Nanobody design against a bacterial catechol 2,3-dioxygenase

This site on a bacterial catechol 2,3-dioxygenase poses a mixed chemical problem. It runs from a helix through a short loop into a strand, and it places lysine, arginine and glutamate beside small nonpolar patches and exposed backbone. A binder has to cover the nonpolar surface while leaving the charged and polar groups with partners or with access to water. All structures and binding outcomes described here come from computation, and none has been measured.

Target sequence: MHRWYARPVLFVSDVNRALHFYTDMLGFKRAWHEGDGQGKVCQVDRAGCEIILYEDAGRRDKGRLFVELTREGIAEFKREIAERSIPSKKSWWGYDVIQIDDPDDNELLFPLADGDDEASHAA

Starting nanobody sequence: QVQLQESGGGLVQAGGSLRLSCVASGRTISDDVVVWFRQAPGKERKFVAAIWDEGTFYAESVKGRFTISRDNAKNTVHLQMNSLKPEDTAVYYCHSQDLDSYKTYWGKGTQVTVSS

Computed backbone of the complex, before any changes:
């Protein structure tokens, strides 16, 4: 059985600033950073969520990534948001999500409901 | 203008109790993430407790002794502080996070001093 695997690429204006945000604010770990930490591309990982951060100051694309957590994972993430005062808001996608923007306005979207428990709530 | 005002601090002996209140004006905070932080002299501000919808969260050092609650009719969040210890001495700050707009608000703080 083959599993499909994908790593989103998010464009940023300053890879070190972005790396700091993902690691220090959102609790990701740096997986690698090209050029012995001097390059323009790195990867951050958390609990199977693997994101490539690519520095390209000329790009204005905004990335948008749904990050689905278990019910337990959402409860833990809410605690982190409260504890660290992580800038966040609710947005509506046919269901509520927690939205967090990185420093380059890339959007991380965390659905508030477990997908398995939403069969009767489809909008 | 949105304002958060803390009250209920003071001087109390170890083992005593205090009840802090955070009253909001200028907006309704019933849907906000409301957090109590504290800052001891020379130390960084630290998380104490939070209320988000029906959920509550506590720092390990206060679990079982402190209870956060919300009174939406009075636009107020409370922190009931029991079994106080000298280590709880700090300025306590109310923080409200508006989930509609990324805006956050801080109160000016209330002093809690627990004598041994």
């Amino acid at each position: 059985m083959h599993r499909w695997y994908a790593r989103p690429v998010l464009f940023v204006s300053d890879v070190n600033r972005a790396l700091h945000f993902y690691t220090d604010m959102l609790g990701f770990k740096r997986a690698w950073h090209e050029g012995d930490g001097q390059g323009k591309v790195c990867q951050v990982d958390r609990a199977g969520c693997e994101i490539i951060l690519y520095e390209d100051a000329g790009r204005r694309d905004k990335g948008r990534l749904f990050v689905e957590l278990t019910r337990e994972g959402i409860a833990e993430f809410k605690r982190e948001i409260a504890e660290r005062s992580i800038p966040s808001k609710k947005s509506w996608w046919g269901y509520d999500v927690i939205q967090i923007d990185d420093p380059d306005d890339n959007e991380l979207l965390f659905p508030l409901a477990d997908g398995d428990d939403e069969a009767s709530h489809a909008a | 203008q949105v304002q958060l005002q803390e009250s209920g601090g003071g001087l109390v002996q170890a083992g005593g109790s205090l009840r802090l209140s955070c009253v909001a004006s200028g907006r309704t905070i019933s849907d906000d993430v409301v957090v109590w932080f504290r800052q001891a002299p020379g130390k960084e501000r630290k998380f104490v407790a939070a209320i988000w919808d029906e959920g509550t969260f506590y720092a390990e050092s206060v679990k079982g002794r402190f209870t956060i609650s919300r009174d939406n009719a009075k636009n107020t969040v409370h922190l009931q502080m029991n079994s106080l210890k000298p280590e709880d001495t700090a300025v306590y700050y109310c923080h409200s996070q508006d989930l509609d707009s990324y805006k956050t608000y801080w109160g000016k703080g209330t002093q809690v001093t627990v004598s041994s």

Both chains are numbered sequentially, without an antibody numbering scheme. In the starting model, the nanobody's V33 and V35 in CDR1 rest on target A82, and framework F47 lies against target E83. From CDR2, W52 covers target K78, I81 and I98, while F57 lies along target K78 and R79. CDR3 follows the target's loop and strand from I86 to K90. Every swap is in the nanobody, and each variant is built on and compared with the incumbent, the best design up to that point.

1. D53L, in CDR2, is predicted to be severely damaging. The original aspartate only grazes target K78, yet with leucine there the complex has no reliable modelled pose. So slight a contact does not explain so large a loss. The acid may complement the nearby lysine at a distance, or it may help shape the loop next to the nanobody's W52. The starting design remains the incumbent.

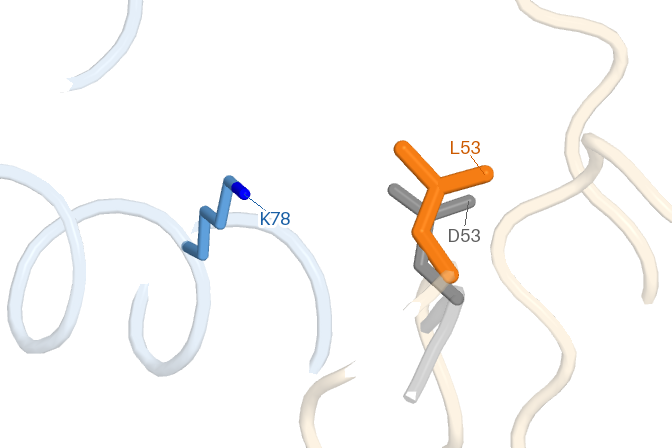
D53L beside target K78, with the old side chain in gray, the new one in orange and the target in blue. These views use one predicted model apiece and draw its polar contacts as dashes; the text goes by what most predictions agree on, which may be fewer bonds.

2. V33S in CDR1 and Y58R in CDR2 are together predicted to be highly damaging. Beforehand, V33 sits against target A82, and Y58 hydrogen bonds to target R79 through its backbone. Afterwards the nanobody cannot be placed with confidence. Serine gives an alanine less nonpolar cover than valine does, and arginine adds positive charge near R79. Either could be responsible, and both swaps are dropped.

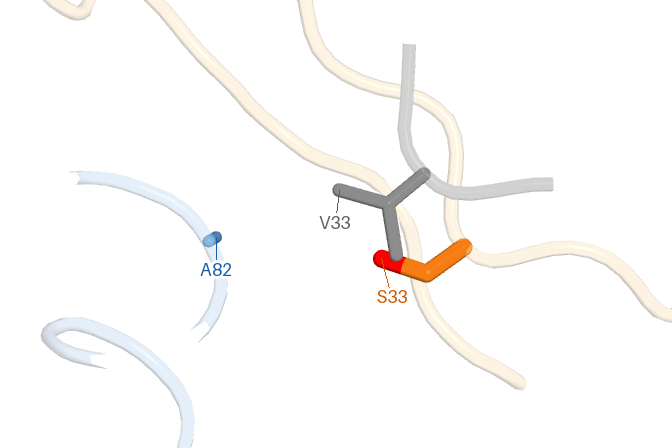
V33S shown with target A82.

3. Pairing L99I with Y102D in CDR3 gives a variant in which the change is predicted to be very damaging. Like leucine, I99 lies against target K89 and keeps the backbone hydrogen bond with K90, and it also presses on S88 and K90. Position 102 changes more. Tyrosine covers target P87, S88, K89 and D101 and hydrogen bonds to D101, whereas aspartate merely brushes P87, S88 and K89. An acid near the target's D101 may be unfavorable, but the isoleucine could also contribute. Neither is kept.

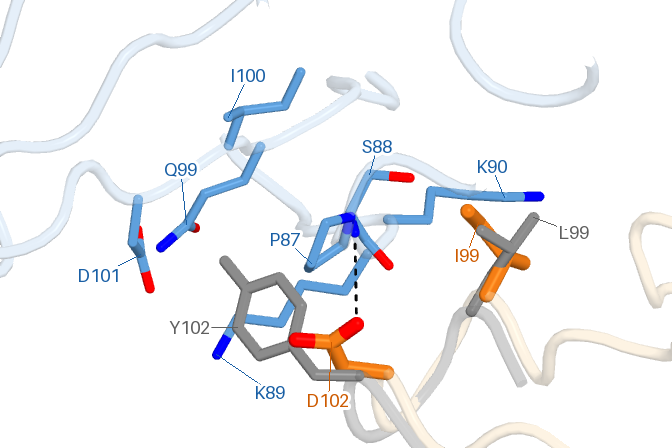
L99I and Y102D among target P87, S88, K89, K90 and D101.

4. The combination of D31E in CDR1 and Y102A in CDR3 is predicted to be advantageous. Position 31 has no lasting contact with the target as either acid. A102 gives up the tyrosine's contact and hydrogen bond with target D101 but still rests on P87, S88 and K89. Elsewhere in CDR3, H95 comes to lie against target S85, and Q97 gains contact with P87 and a hydrogen bond to the backbone of S88. A small residue at 102 may let the loop settle closer, although its effect is not separated from that of D31E. The tyrosine is evidently dispensable in this setting, and both swaps enter the new incumbent.

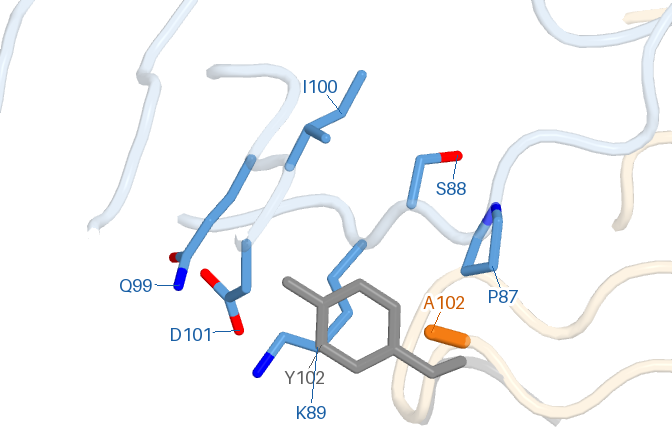
Y102A near target P87, S88, K89 and D101.

5. L99V, in CDR3, is predicted to be damaging. The backbone hydrogen bond with target K90 is present before and after, so the contacts offer no clear cause. Valine is shorter than leucine and branches at the beta carbon, as does the isoleucine of variant 3, and that shape may fit less well along the target's strand. Leucine stays.

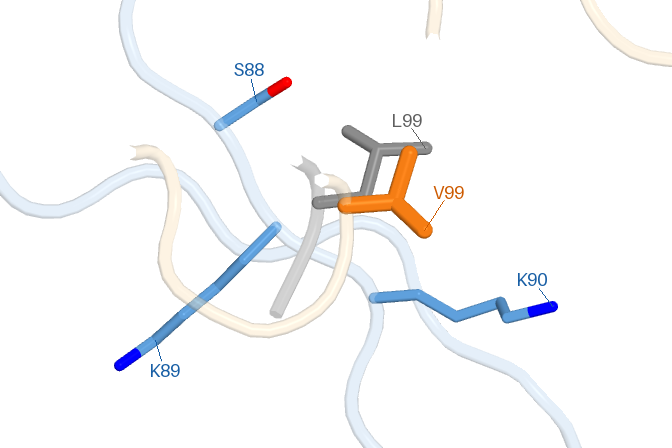
L99V alongside target S88, K89 and K90.

6. Y58K is predicted to be tolerated, with essentially no change. This CDR2 residue hydrogen bonds to target R79 through its backbone, which lysine supplies as well as tyrosine does. Since a positive charge is acceptable here, V33S becomes the likelier cause of the loss in variant 2, though arginine and lysine need not behave alike. The incumbent keeps Y58.

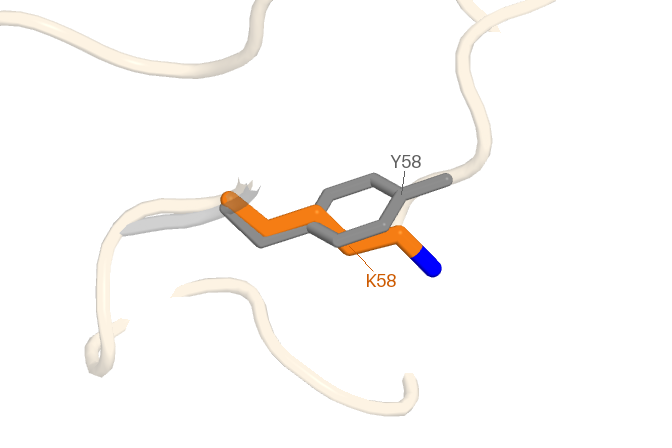
Y58K, with no target residue near enough to be drawn.

7. Swapping two CDR3 neighbors, Q97V and D98Q, is predicted to be severely damaging. Q97 lies against target P87 and hydrogen bonds to the backbone of I86 and S88, as well as to the S88 side chain. Valine has no polar group to do this and rests on S85 instead. Position 98 only skims target S88, whichever residue it holds. The nanobody's T104 picks up target P87 while its V33 leaves A82, which suggests a shift extending beyond CDR3. The loss cannot be assigned to either swap alone, and the incumbent stands.

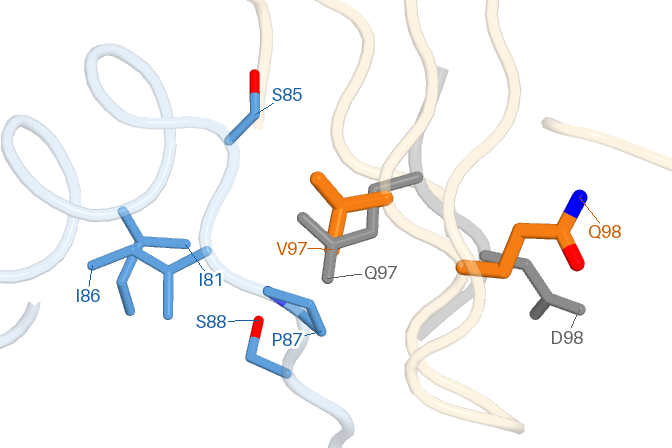
Q97V and D98Q facing target I81 and S85 through S88.

8. For G55D, in CDR2, the effect is predicted to be advantageous. Glycine makes no persistent contact, whereas aspartate forms a salt bridge with target K78. The nanobody's W52 and F57 already lie against this lysine, whose long side chain offers both a hydrocarbon stem and a charged tip. Giving that tip an opposite charge is the likely source of the gain. D55 is carried forward in the new incumbent.

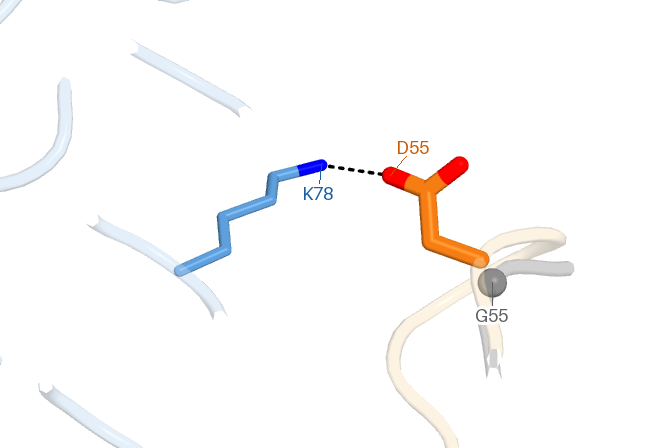
G55D next to target K78.

9. S101T is predicted to be tolerated and leaves the design about level. Serine and threonine both make only glancing contact with target K89 from this CDR3 position. The extra methyl group appears to find nothing useful to cover, so serine is retained.

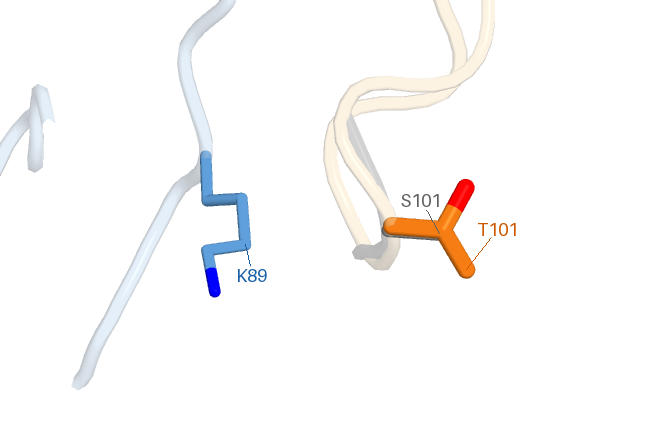
S101T near target K89.

10. Introducing L99W into CDR3 is predicted to be highly damaging. Tryptophan preserves leucine's contact with target K89 and the backbone hydrogen bond with K90, and it adds side-chain contact with K90. However, the nanobody's A102 loses its contact with K89, so the large ring may be displacing the neighboring part of the loop. With valine also faring worse, the position seems to need a particular size and shape, and hydrophobicity alone is not enough. The swap is discarded.

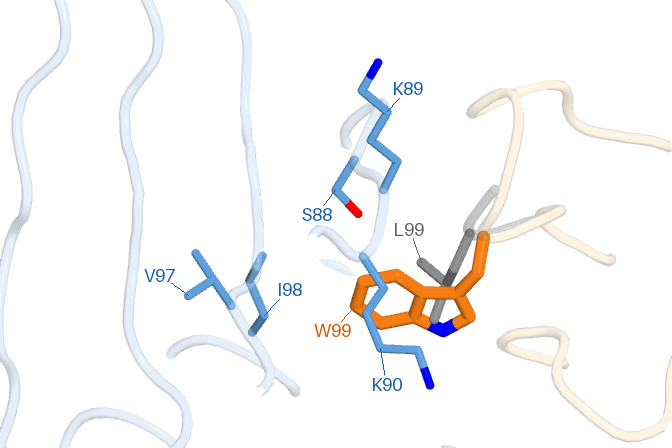
L99W with target S88, K89, K90, V97 and I98.

11. Q97L, in CDR3, is predicted to be tolerated, making no appreciable difference. The glutamine's hydrogen bonds to target I86 and S88 disappear, and leucine sits only loosely by I81, I86 and S88. Those bonds may be worth little overall, since polar groups must give up water to form them. Their loss alone is therefore a poor explanation for variant 7. The incumbent keeps glutamine.

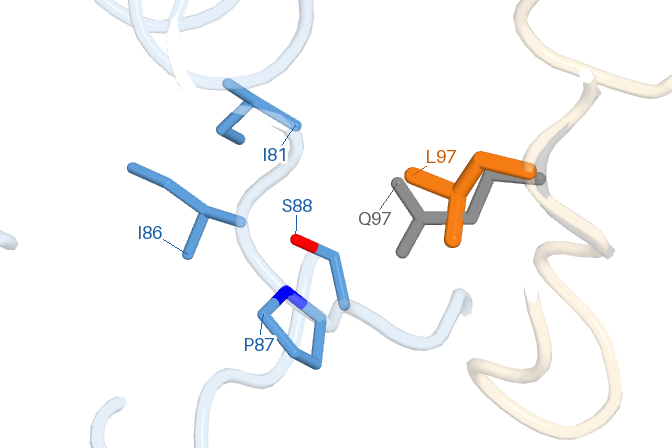
Q97L beside target I81, I86, P87 and S88.

12. Q97I, too, is predicted to be tolerated, with neither gain nor loss. Isoleucine trades the same hydrogen bonds for nonpolar contact with target I81 and S85. Nearby, the nanobody's H95 gains a hydrogen bond to target S85, and its L99 settles against S88, which may compensate. A beta-branched residue can thus fit at 97, turning suspicion in variant 7 toward D98Q, although valine is never tested alone. The incumbent is unchanged.

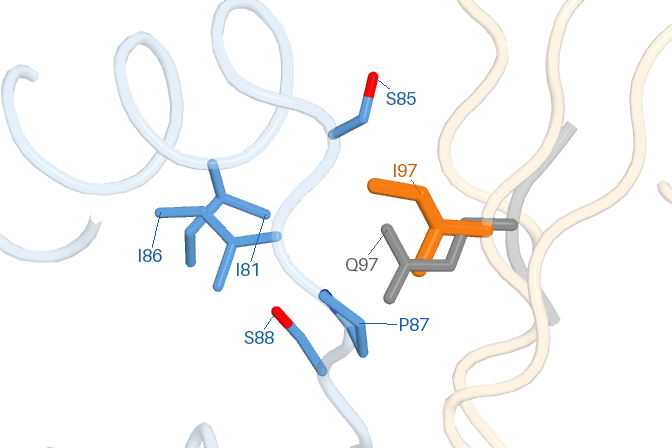
Q97I with target I81 and S85 through S88.

13. The CDR2 pair W52M and D55T is predicted to be very damaging. Methionine still reaches target K78 and I81 but misses I98, which the broad tryptophan ring covers. Threonine loses the salt bridge with K78 and makes no stable contact in its place. Variant 8 suggests that losing the acid accounts for some of the cost, and reduced nonpolar cover plausibly adds to it. W52 and D55 both stay.

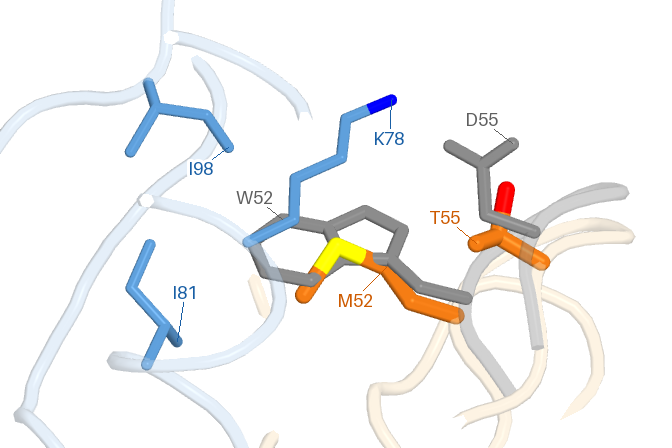
W52M and D55T around target K78, I81 and I98.

14. Q97H with D100N, both in CDR3, is predicted to be tolerated, ending about even with the incumbent. Histidine lies against target S88 and keeps a hydrogen bond to its backbone, but loses the glutamine's bonds to I86 and the S88 side chain. The faint contact of D100 with target K89 vanishes with asparagine. The nanobody's A102 also lifts away from target P87, S88 and K89, so those contacts appear either modest in value or offset by other changes. Neither swap is adopted.

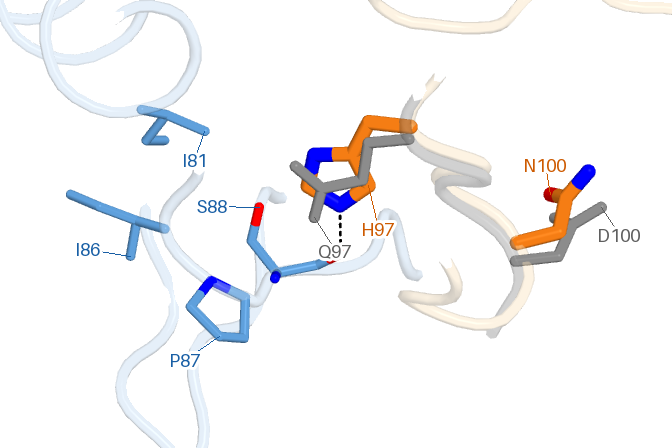
Q97H and D100N, shown with target I81, I86, P87 and S88.

15. At the end of CDR2, A59M is predicted to be tolerated and essentially neutral. Alanine is only marginally in contact with target R79, and the longer methionine engages it no further. The added length probably points away from the interface, and alanine remains.

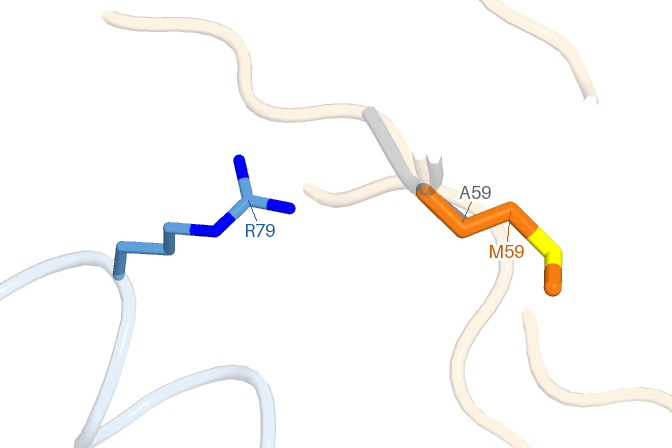
A59M near target R79.

16. T104Q, in CDR3, is predicted to be advantageous. Threonine has no consistent contact in the incumbent, whereas glutamine rests on target S85 and hydrogen bonds to its backbone. The longer side chain apparently brings its amide within reach of the exposed loop. The nanobody's Q97 loses its hydrogen bond to the S88 side chain, a trade consistent with the flexibility already seen at that position. This variant becomes the incumbent.

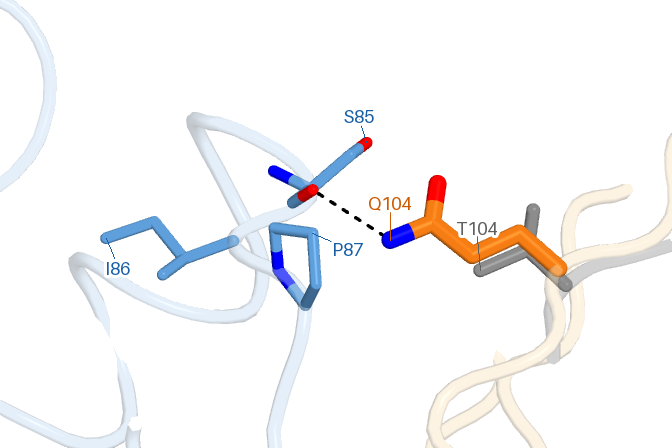
T104Q beside target S85, I86 and P87.

The best design overall carries D31E, G55D, Y102A and T104Q. It is predicted to bind far better than the starting nanobody, and its interface is modelled with confidence.

Final nanobody sequence: QVQLQESGGGLVQAGGSLRLSCVASGRTISEDVVVWFRQAPGKERKFVAAIWDEDTFYAESVKGRFTISRDNAKNTVHLQMNSLKPEDTAVYYCHSQDLDSAKQYWGKGTQVTVSS

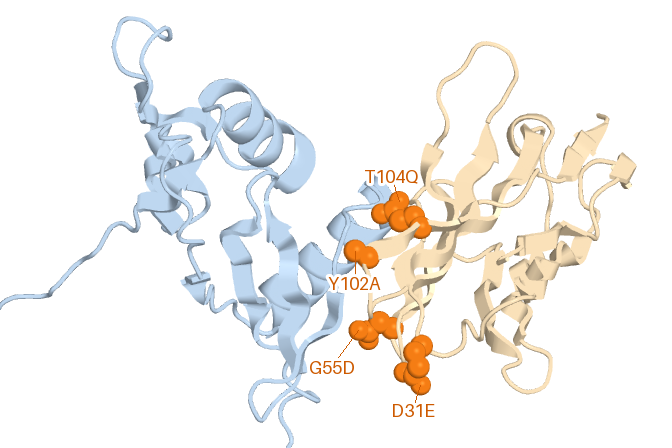
The whole final complex, with the target in pale blue, the nanobody in pale orange and the side chains that differ from the start as orange spheres.

On the target's helix, the predictions favor nonpolar cover combined with a matching charge. The nanobody's W52 spans target K78, I81 and I98, F57 lies along K78 and R79, and an acid at 55 pairs with K78. V33 and V35 cover target A82, while F37 and F47 meet E83. Of these, only the acid's benefit is shown by a single swap. Aspartate is also worth keeping at 53, despite its slight contact.

Along the target's loop and strand, the predictions favor hydrogen bonds to exposed backbone and side chains of fitting size. That means glutamine at nanobody position 104 for target S85, leucine at 99 against K89 with its backbone bonded to K90, and probably a small residue at 102. Position 97 accepts polar or nonpolar residues, and the swaps at 58, 59 and 101 that leave their contacts unchanged make little difference. Avoid leucine at 53 and valine or tryptophan at 99. Serine at 33, a smaller residue at 52, loss of the acid at 98 and an acid at 102 also call for caution, though each appears only alongside another swap.